Client: The target is a transglycosylase SLT domain-containing protein from Candidatus Saccharibacteria, possibly a single domain of it: MRPALLKPKVAAVEAHTSASPKAAVEAAGADVCEGFRPLVAKYDWNVDIAMAVMKAESGCRTNTLGRNTNGTNDAGLFQVNSIHDTTDRRYQPEHNVALAYKIYAARSKWDSSGWKAWSVCLNGKVKCY

The starting design is a 63-residue minibinder: MSEELKKKIEKRKKEMKKYLSPEVYKKNVKEIDEPIEKHGDDEEDEEDIEIFVMSYGIPKAKK

Predicted structure:
Amino acid sequence: MRPALLKPKVAAVEAHTSASPKAAVEAAGADVCEGFRPLVAKYDWNVDIAMAVMKAESGCRTNTLGRNTNGTNDAGLFQVNSIHDTTDRRYQPEHNVALAYKIYAARSKWDSSGWKAWSVCLNGKVKCY
Amino acid sequence: MSEELKKKIEKRKKEMKKYLSPEVYKKNVKEIDEPIEKHGDDEEDEEDIEIFVMSYGIPKAKK
């Protein structure tokens, strides 16, 4: 990431007392998921489907953790499995969405839809394909 | 396909076999092997093949 992105986090802390947290909430409105749309829209997938998958997987929470019966876990916005990345960077929104796109894109090369990597698509909870 | 990638795929299959029922295991292995056999011998696709294979066989908690 660029140093400028790191610096805004420090500045936001100082401004955070009244304006910055309120502004971020107001920009997203009552739907925290929409605040992530610019990030999700960076990638070459159907953005509305990606937003629906993200909501179904994590409720658009960056810190969501699911545990699997094989000892692996799913983390973050798209519930990326630890087999793809074991680090806590999966909780960082930018990293998680980038990983999700890598998984989607790789799956798309070899399957009828890249969304088949997500169980919410396979079981019909989200209409992905 | 490199020997390193072949080893990773076989390791993944062994892990899947440990945690999936025999029927689910066979289905996942078929879904992995058929596309790779058809199109998977290009070295420039190895990172994508690895990611594709790793996306299979994760036994989610019951819904």

What does the site look like?

Consultant: Binder helix 3 lies against a helical stretch of the target bearing K102, I103, A106, R107, K109 and W110, and helix 2 also reaches that tryptophan. The loop after helix 3 runs past target N68, T69, N70, D74 and N81, while helix 1 meets target N70 and I83. Every structure and outcome here is computed, with no binding measurements behind it. Each trial is compared with the template, meaning the best design so far.

Client: The first trial pairs S55H, at the end of helix 3, with I58Q in the loop. How does it fare?

Consultant: It ranks far lower, so the starting design remains the template. Binder S55 hydrogen-bonds to target R107, and I58 rests against target N68 and N81. The variant cannot be placed reliably on the target. A bulky ring replacing serine or the loss of a nonpolar loop contact could be responsible, but this trial cannot separate them.

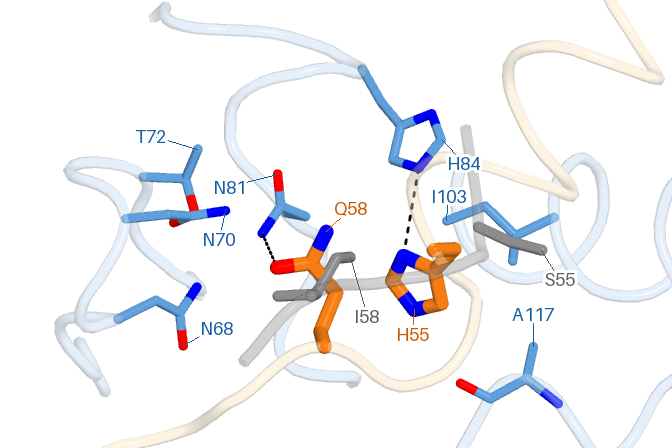
S55H and I58Q near target N68, N81, H84 and I103, with old side chains gray, new ones orange and target residues blue. Throughout, dashed lines are the polar contacts of just the one model drawn; the text counts only contacts that most of the models share.

Client: What about F52D, in helix 3?

Consultant: Predicted affinity falls sharply, and the change is dropped. The phenylalanine lies against target R107 and W110, whereas aspartate yields no dependable bound structure. A negative charge near arginine may look attractive, but it probably cannot replace a broad ring surface.

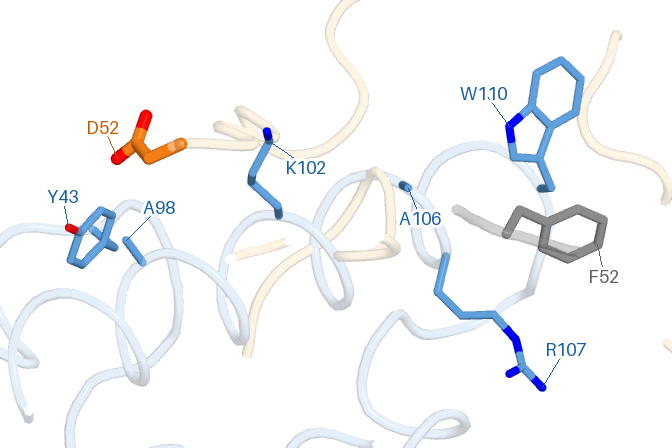
F52D laid onto the earlier design's pose, near target A106, R107 and W110.

Client: And Y19M, in helix 1?

Consultant: That ranks lower, so tyrosine stays. Both side chains touch target N70, which leaves the difference unexplained by the contacts.

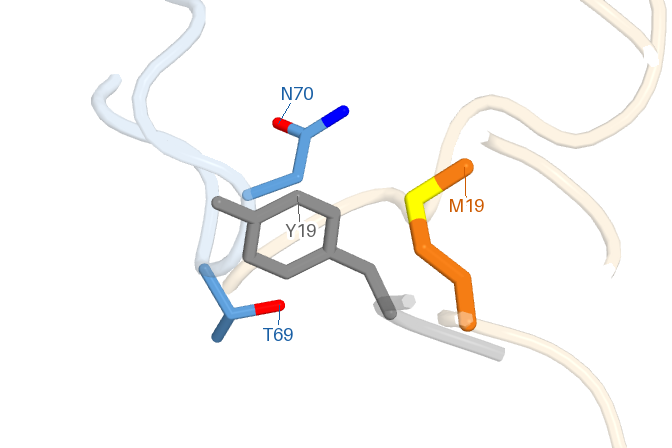
Y19M beside target T69 and N70.

Client: How does Y19K compare with the template?

Consultant: It also ranks lower and is set aside. Lysine gives up target N70 and only grazes T69. Elsewhere, binder R12 leaves target I83, and hydrogen bonds disappear from binder S55 to target R107 and from binder Y56 to target D111. Together with methionine, this suggests that a rigid ring serves here better than a flexible chain.

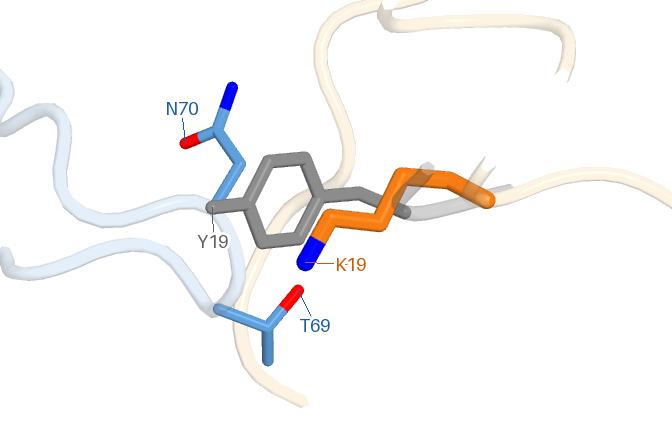
Y19K beside target T69 and N70.

Client: What happens with S55K alone?

Consultant: The design ranks far lower, and serine is kept. Its hydrogen bond to target R107 gives way to a complex too uncertain to interpret. Lysine would bring positive charge near that arginine, but crowding is an explanation that could also cover the earlier histidine variant.

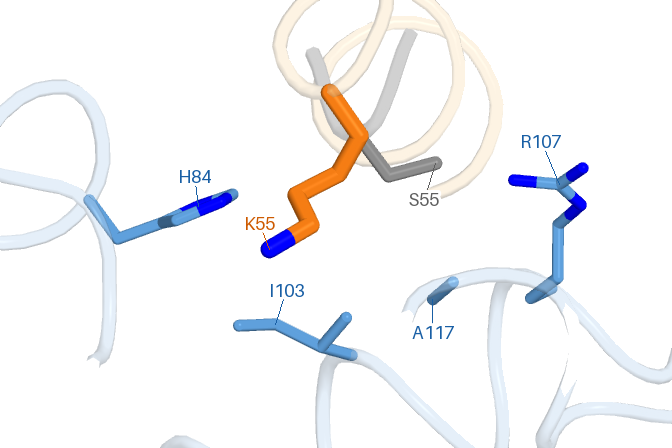
S55K among target H84, I103, R107 and A117.

Client: What does E31L do, in helix 2?

Consultant: Predicted affinity rises, and this becomes the template. Neither glutamate nor leucine makes a lasting target contact here, so the interface offers no direct explanation. Leucine may stabilize the binder's helix, or removing a charge from an acidic region may help.

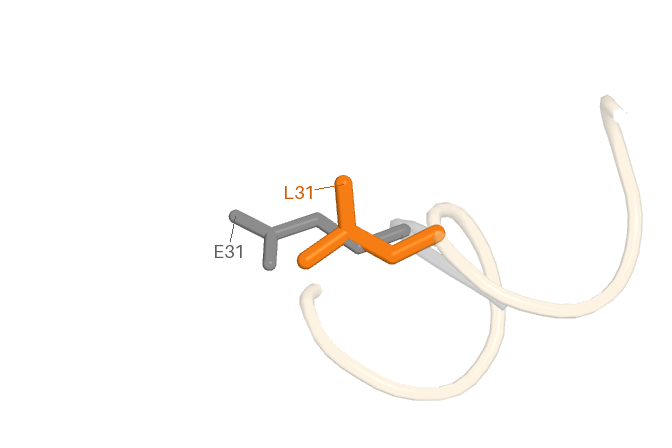
E31L, with no target residue close enough to be drawn.

Client: On that template, how does F52L do?

Consultant: It ranks lower and is not adopted. Leucine still meets target R107 but loses W110. Being hydrophobic is apparently not enough, since the larger, flat phenylalanine spans both neighbors.

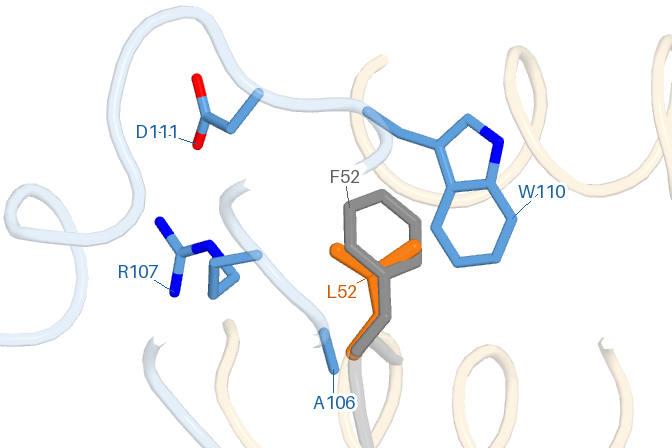
F52L near target A106, R107, W110 and D111.

Client: Suppose P35I in helix 2 comes together with Y56Q in the loop?

Consultant: Predicted affinity falls, and neither change carries forward. Isoleucine touches target W110, as proline does. Binder Y56 leans on target R107 and hydrogen-bonds to both R107 and D111, while glutamine merely brushes R107. That loss is a plausible cause, though neither change is tested alone.

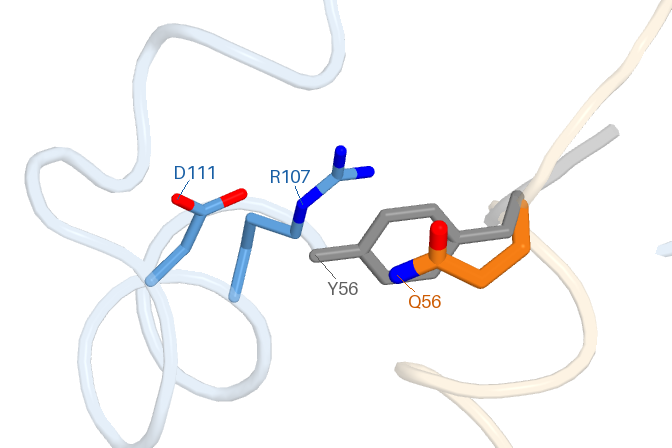
Y56Q beside target R107 and D111.

Client: What about I49S, in helix 3?

Consultant: It ranks far lower, leaving the template as it is. Isoleucine sits against target W110, and with serine no trustworthy bound arrangement emerges. A small polar side chain presumably cannot cover the tryptophan, and it may also weaken the binder's own fold.

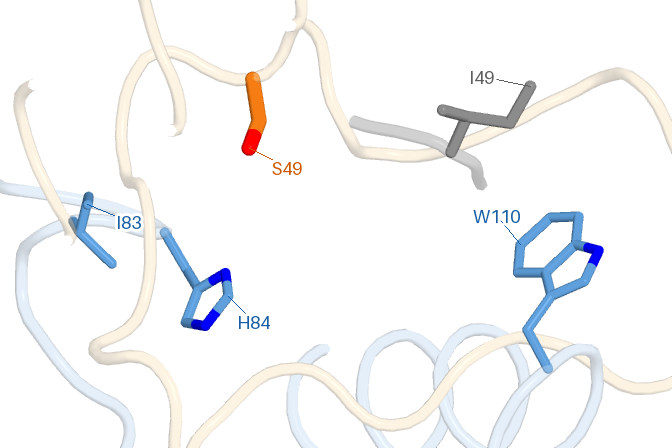
I49S laid onto the earlier design's pose, near target I83, H84 and W110.

Client: And R12L, in helix 1?

Consultant: The ranking is about level, so the template keeps arginine. Its contact with target I83 vanishes with leucine. Binder S55 gains a backbone hydrogen bond to target R107, while binder K60 loses its salt bridge to target D74. Either these shifts offset each other or they matter little.

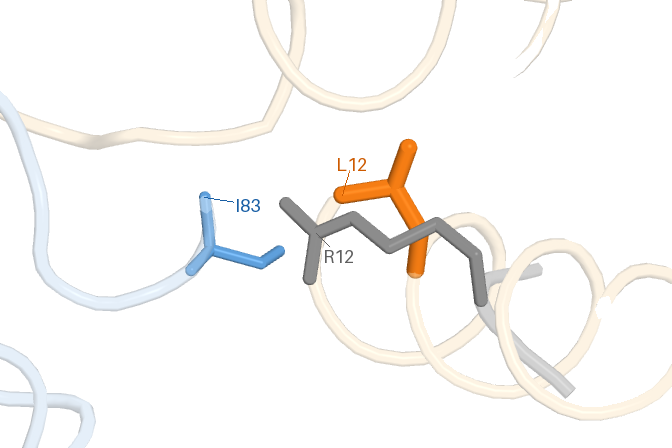
R12L near target I83.

Client: How does D45L, in helix 3, turn out?

Consultant: Predicted affinity rises sharply, and L45 joins L31 in the template. Aspartate forms a salt bridge with target K109, whereas leucine only skims W110, which hardly explains so large a gain.

The wider interface shifts too. Binder A61 gains a backbone-to-backbone hydrogen bond with target R67, S55 gains a backbone hydrogen bond to target R107, and I58 trades target N81 for N70. Binder Y56 loses its hydrogen bond to target R107, and P59 leaves target N70. Leucine favors helices more than aspartate does, so it may steady this very acidic stretch and let the binder settle differently.

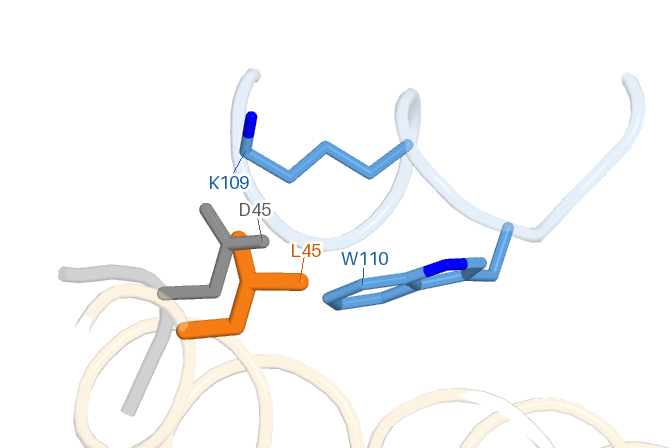
D45L beside target K109 and W110.

Client: What comes of P35V in helix 2 together with G57P in the loop?

Consultant: The pair ranks higher, and both enter the template. Valine preserves the contact with target W110. Where glycine has no lasting partner, binder P57 nestles against target A117, W118, S119 and L122. Binder L31 now reaches target D111, H39 hydrogen-bonds to target W110, and M54 makes a backbone hydrogen bond to target H84. Binder Y19 loses target N70, and S55 loses its backbone bond to target R107.

Proline plausibly adds buried surface and stiffens the loop, but this trial alone cannot divide the credit.

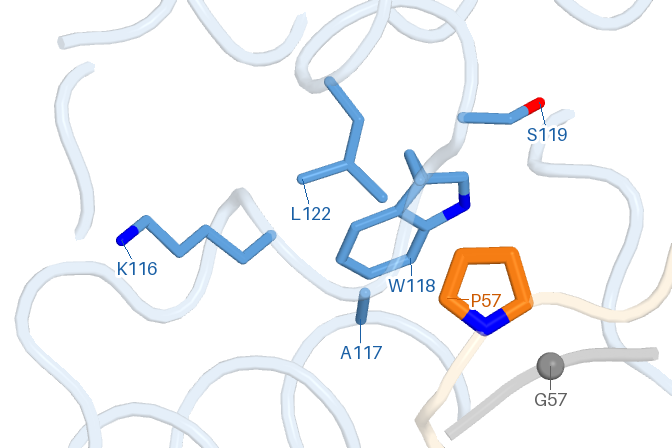
G57P near target A117, W118, S119 and L122.

Client: What about K60R, further along the loop?

Consultant: Predicted affinity is essentially unchanged, and lysine stays. Arginine keeps the salt bridge to target D74, adds one to target E57, lies against target G66 and D74, and hydrogen-bonds to target N68 and Q79. The cost of stripping water from these polar groups may cancel what the extra bonds offer.

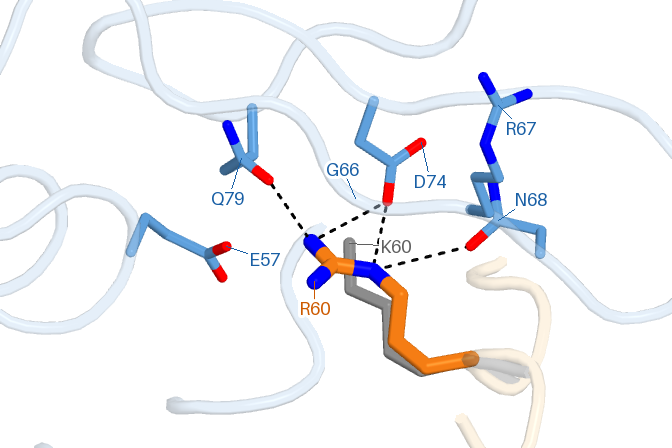
K60R among target E57, G66, N68, D74 and Q79.

Client: And reversing the charge with K60E?

Consultant: That too ranks about the same, and the template stands. The bridge to target D74 disappears, leaving a faint touch on target T69. Binder R12 and Y19 regain target I83 and N70, respectively, and A61 adds a backbone bond with target T69. Meanwhile binder P57 loses target W118 and S119, and I58 loses target N68. Taken with arginine, this suggests that charge at binder position 60 matters little.

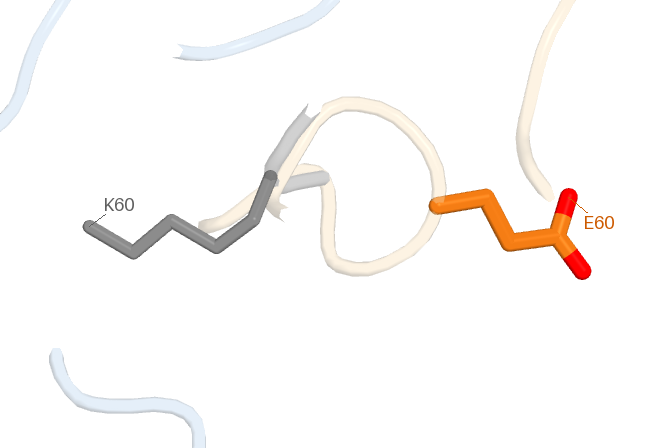
K60E, with the old binder laid onto the new pose and no target residue close enough to be drawn.

Client: How does F52I fare, back in helix 3?

Consultant: It ranks far lower, so phenylalanine stays. Isoleucine keeps target W110 and meets A106, but loses R107. Also gone are the binder H39 hydrogen bond to target W110 and the contacts of binder S55 with target R107 and P57 with target A117. Leucine and isoleucine each keep only one of the ring's two partners, and isoleucine's branching near the backbone may also suit the helix less.

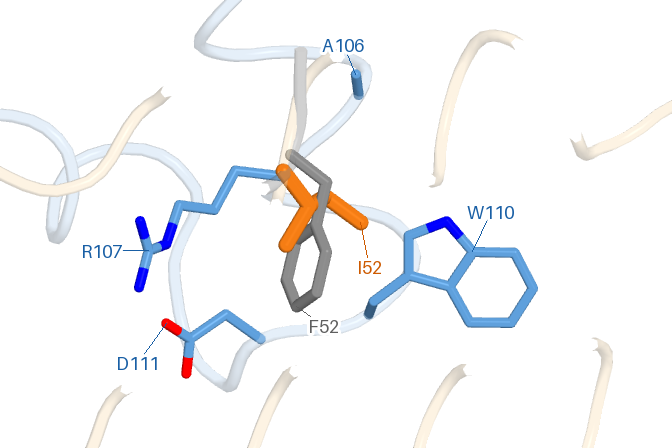
F52I near target A106, R107, W110 and D111.

Client: What does P57G do, restoring the loop's glycine?

Consultant: Predicted affinity falls, and proline is retained. Glycine loses the contacts with target A117, W118, S119 and L122. Binder M54 loses its bond to target H84, I58 leaves target N68, and S55 swaps close packing for a backbone bond with target R107. Binder Y19 and F52 pick up target N70 and A106, respectively. Because V35 remains, this trial isolates a benefit from proline, while valine's own contribution stays unknown.

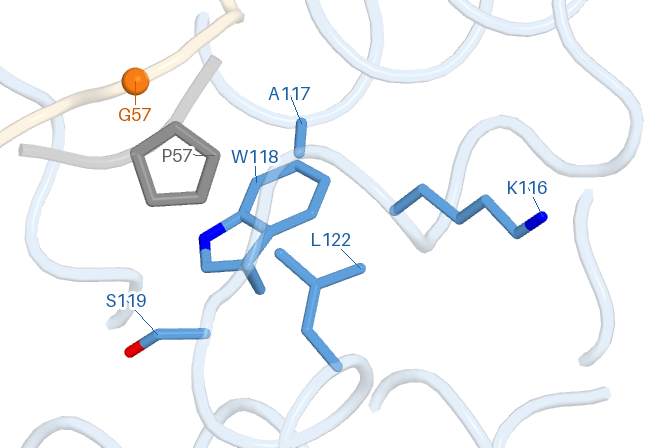
P57G near target A117, W118, S119 and L122.

Client: Which design is best overall?

Consultant: The one carrying E31L, P35V, D45L and G57P ranks far higher than the start, with a confidently predicted interface: MSEELKKKIEKRKKEMKKYLSPEVYKKNVKLIDEVIEKHGDDEELEEDIEIFVMSYPIPKAKK

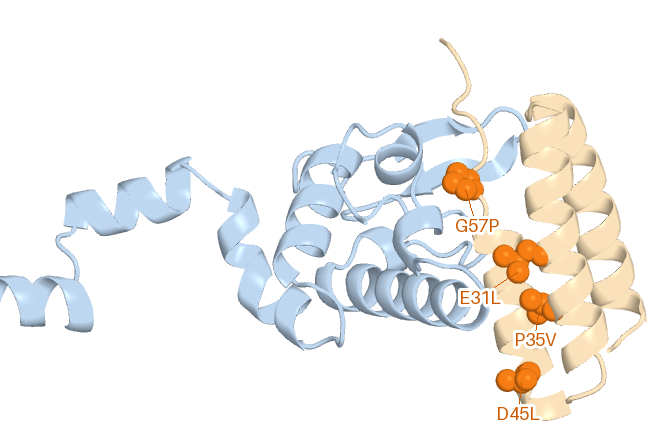
The whole final complex, with the target pale blue, the binder pale orange and side chains that differ from the start as orange spheres.

Client: So what does this target want from a binder?

Consultant: The predictions favor nonpolar cover around target W110, supplied by binder L31, V35, I49 and an aromatic F52 that also reaches target R107. Beside that arginine, they favor a small hydrogen-bonding S55 and, less certainly, Y56. They prefer leucine to an acidic residue at binder positions 31 and 45, tyrosine at 19, and proline at 57 against the target patch from A117 to L122. In the model, the loop also pairs backbones through binder P59 and A61 with target T69 and R67.

They argue against a small polar residue at binder position 49, aliphatic or acidic replacements at 52, a large or positive side chain at 55, and glycine at 57. Extra polar bonds at position 60 bring no clear predicted gain, so close nonpolar fit looks the better priority.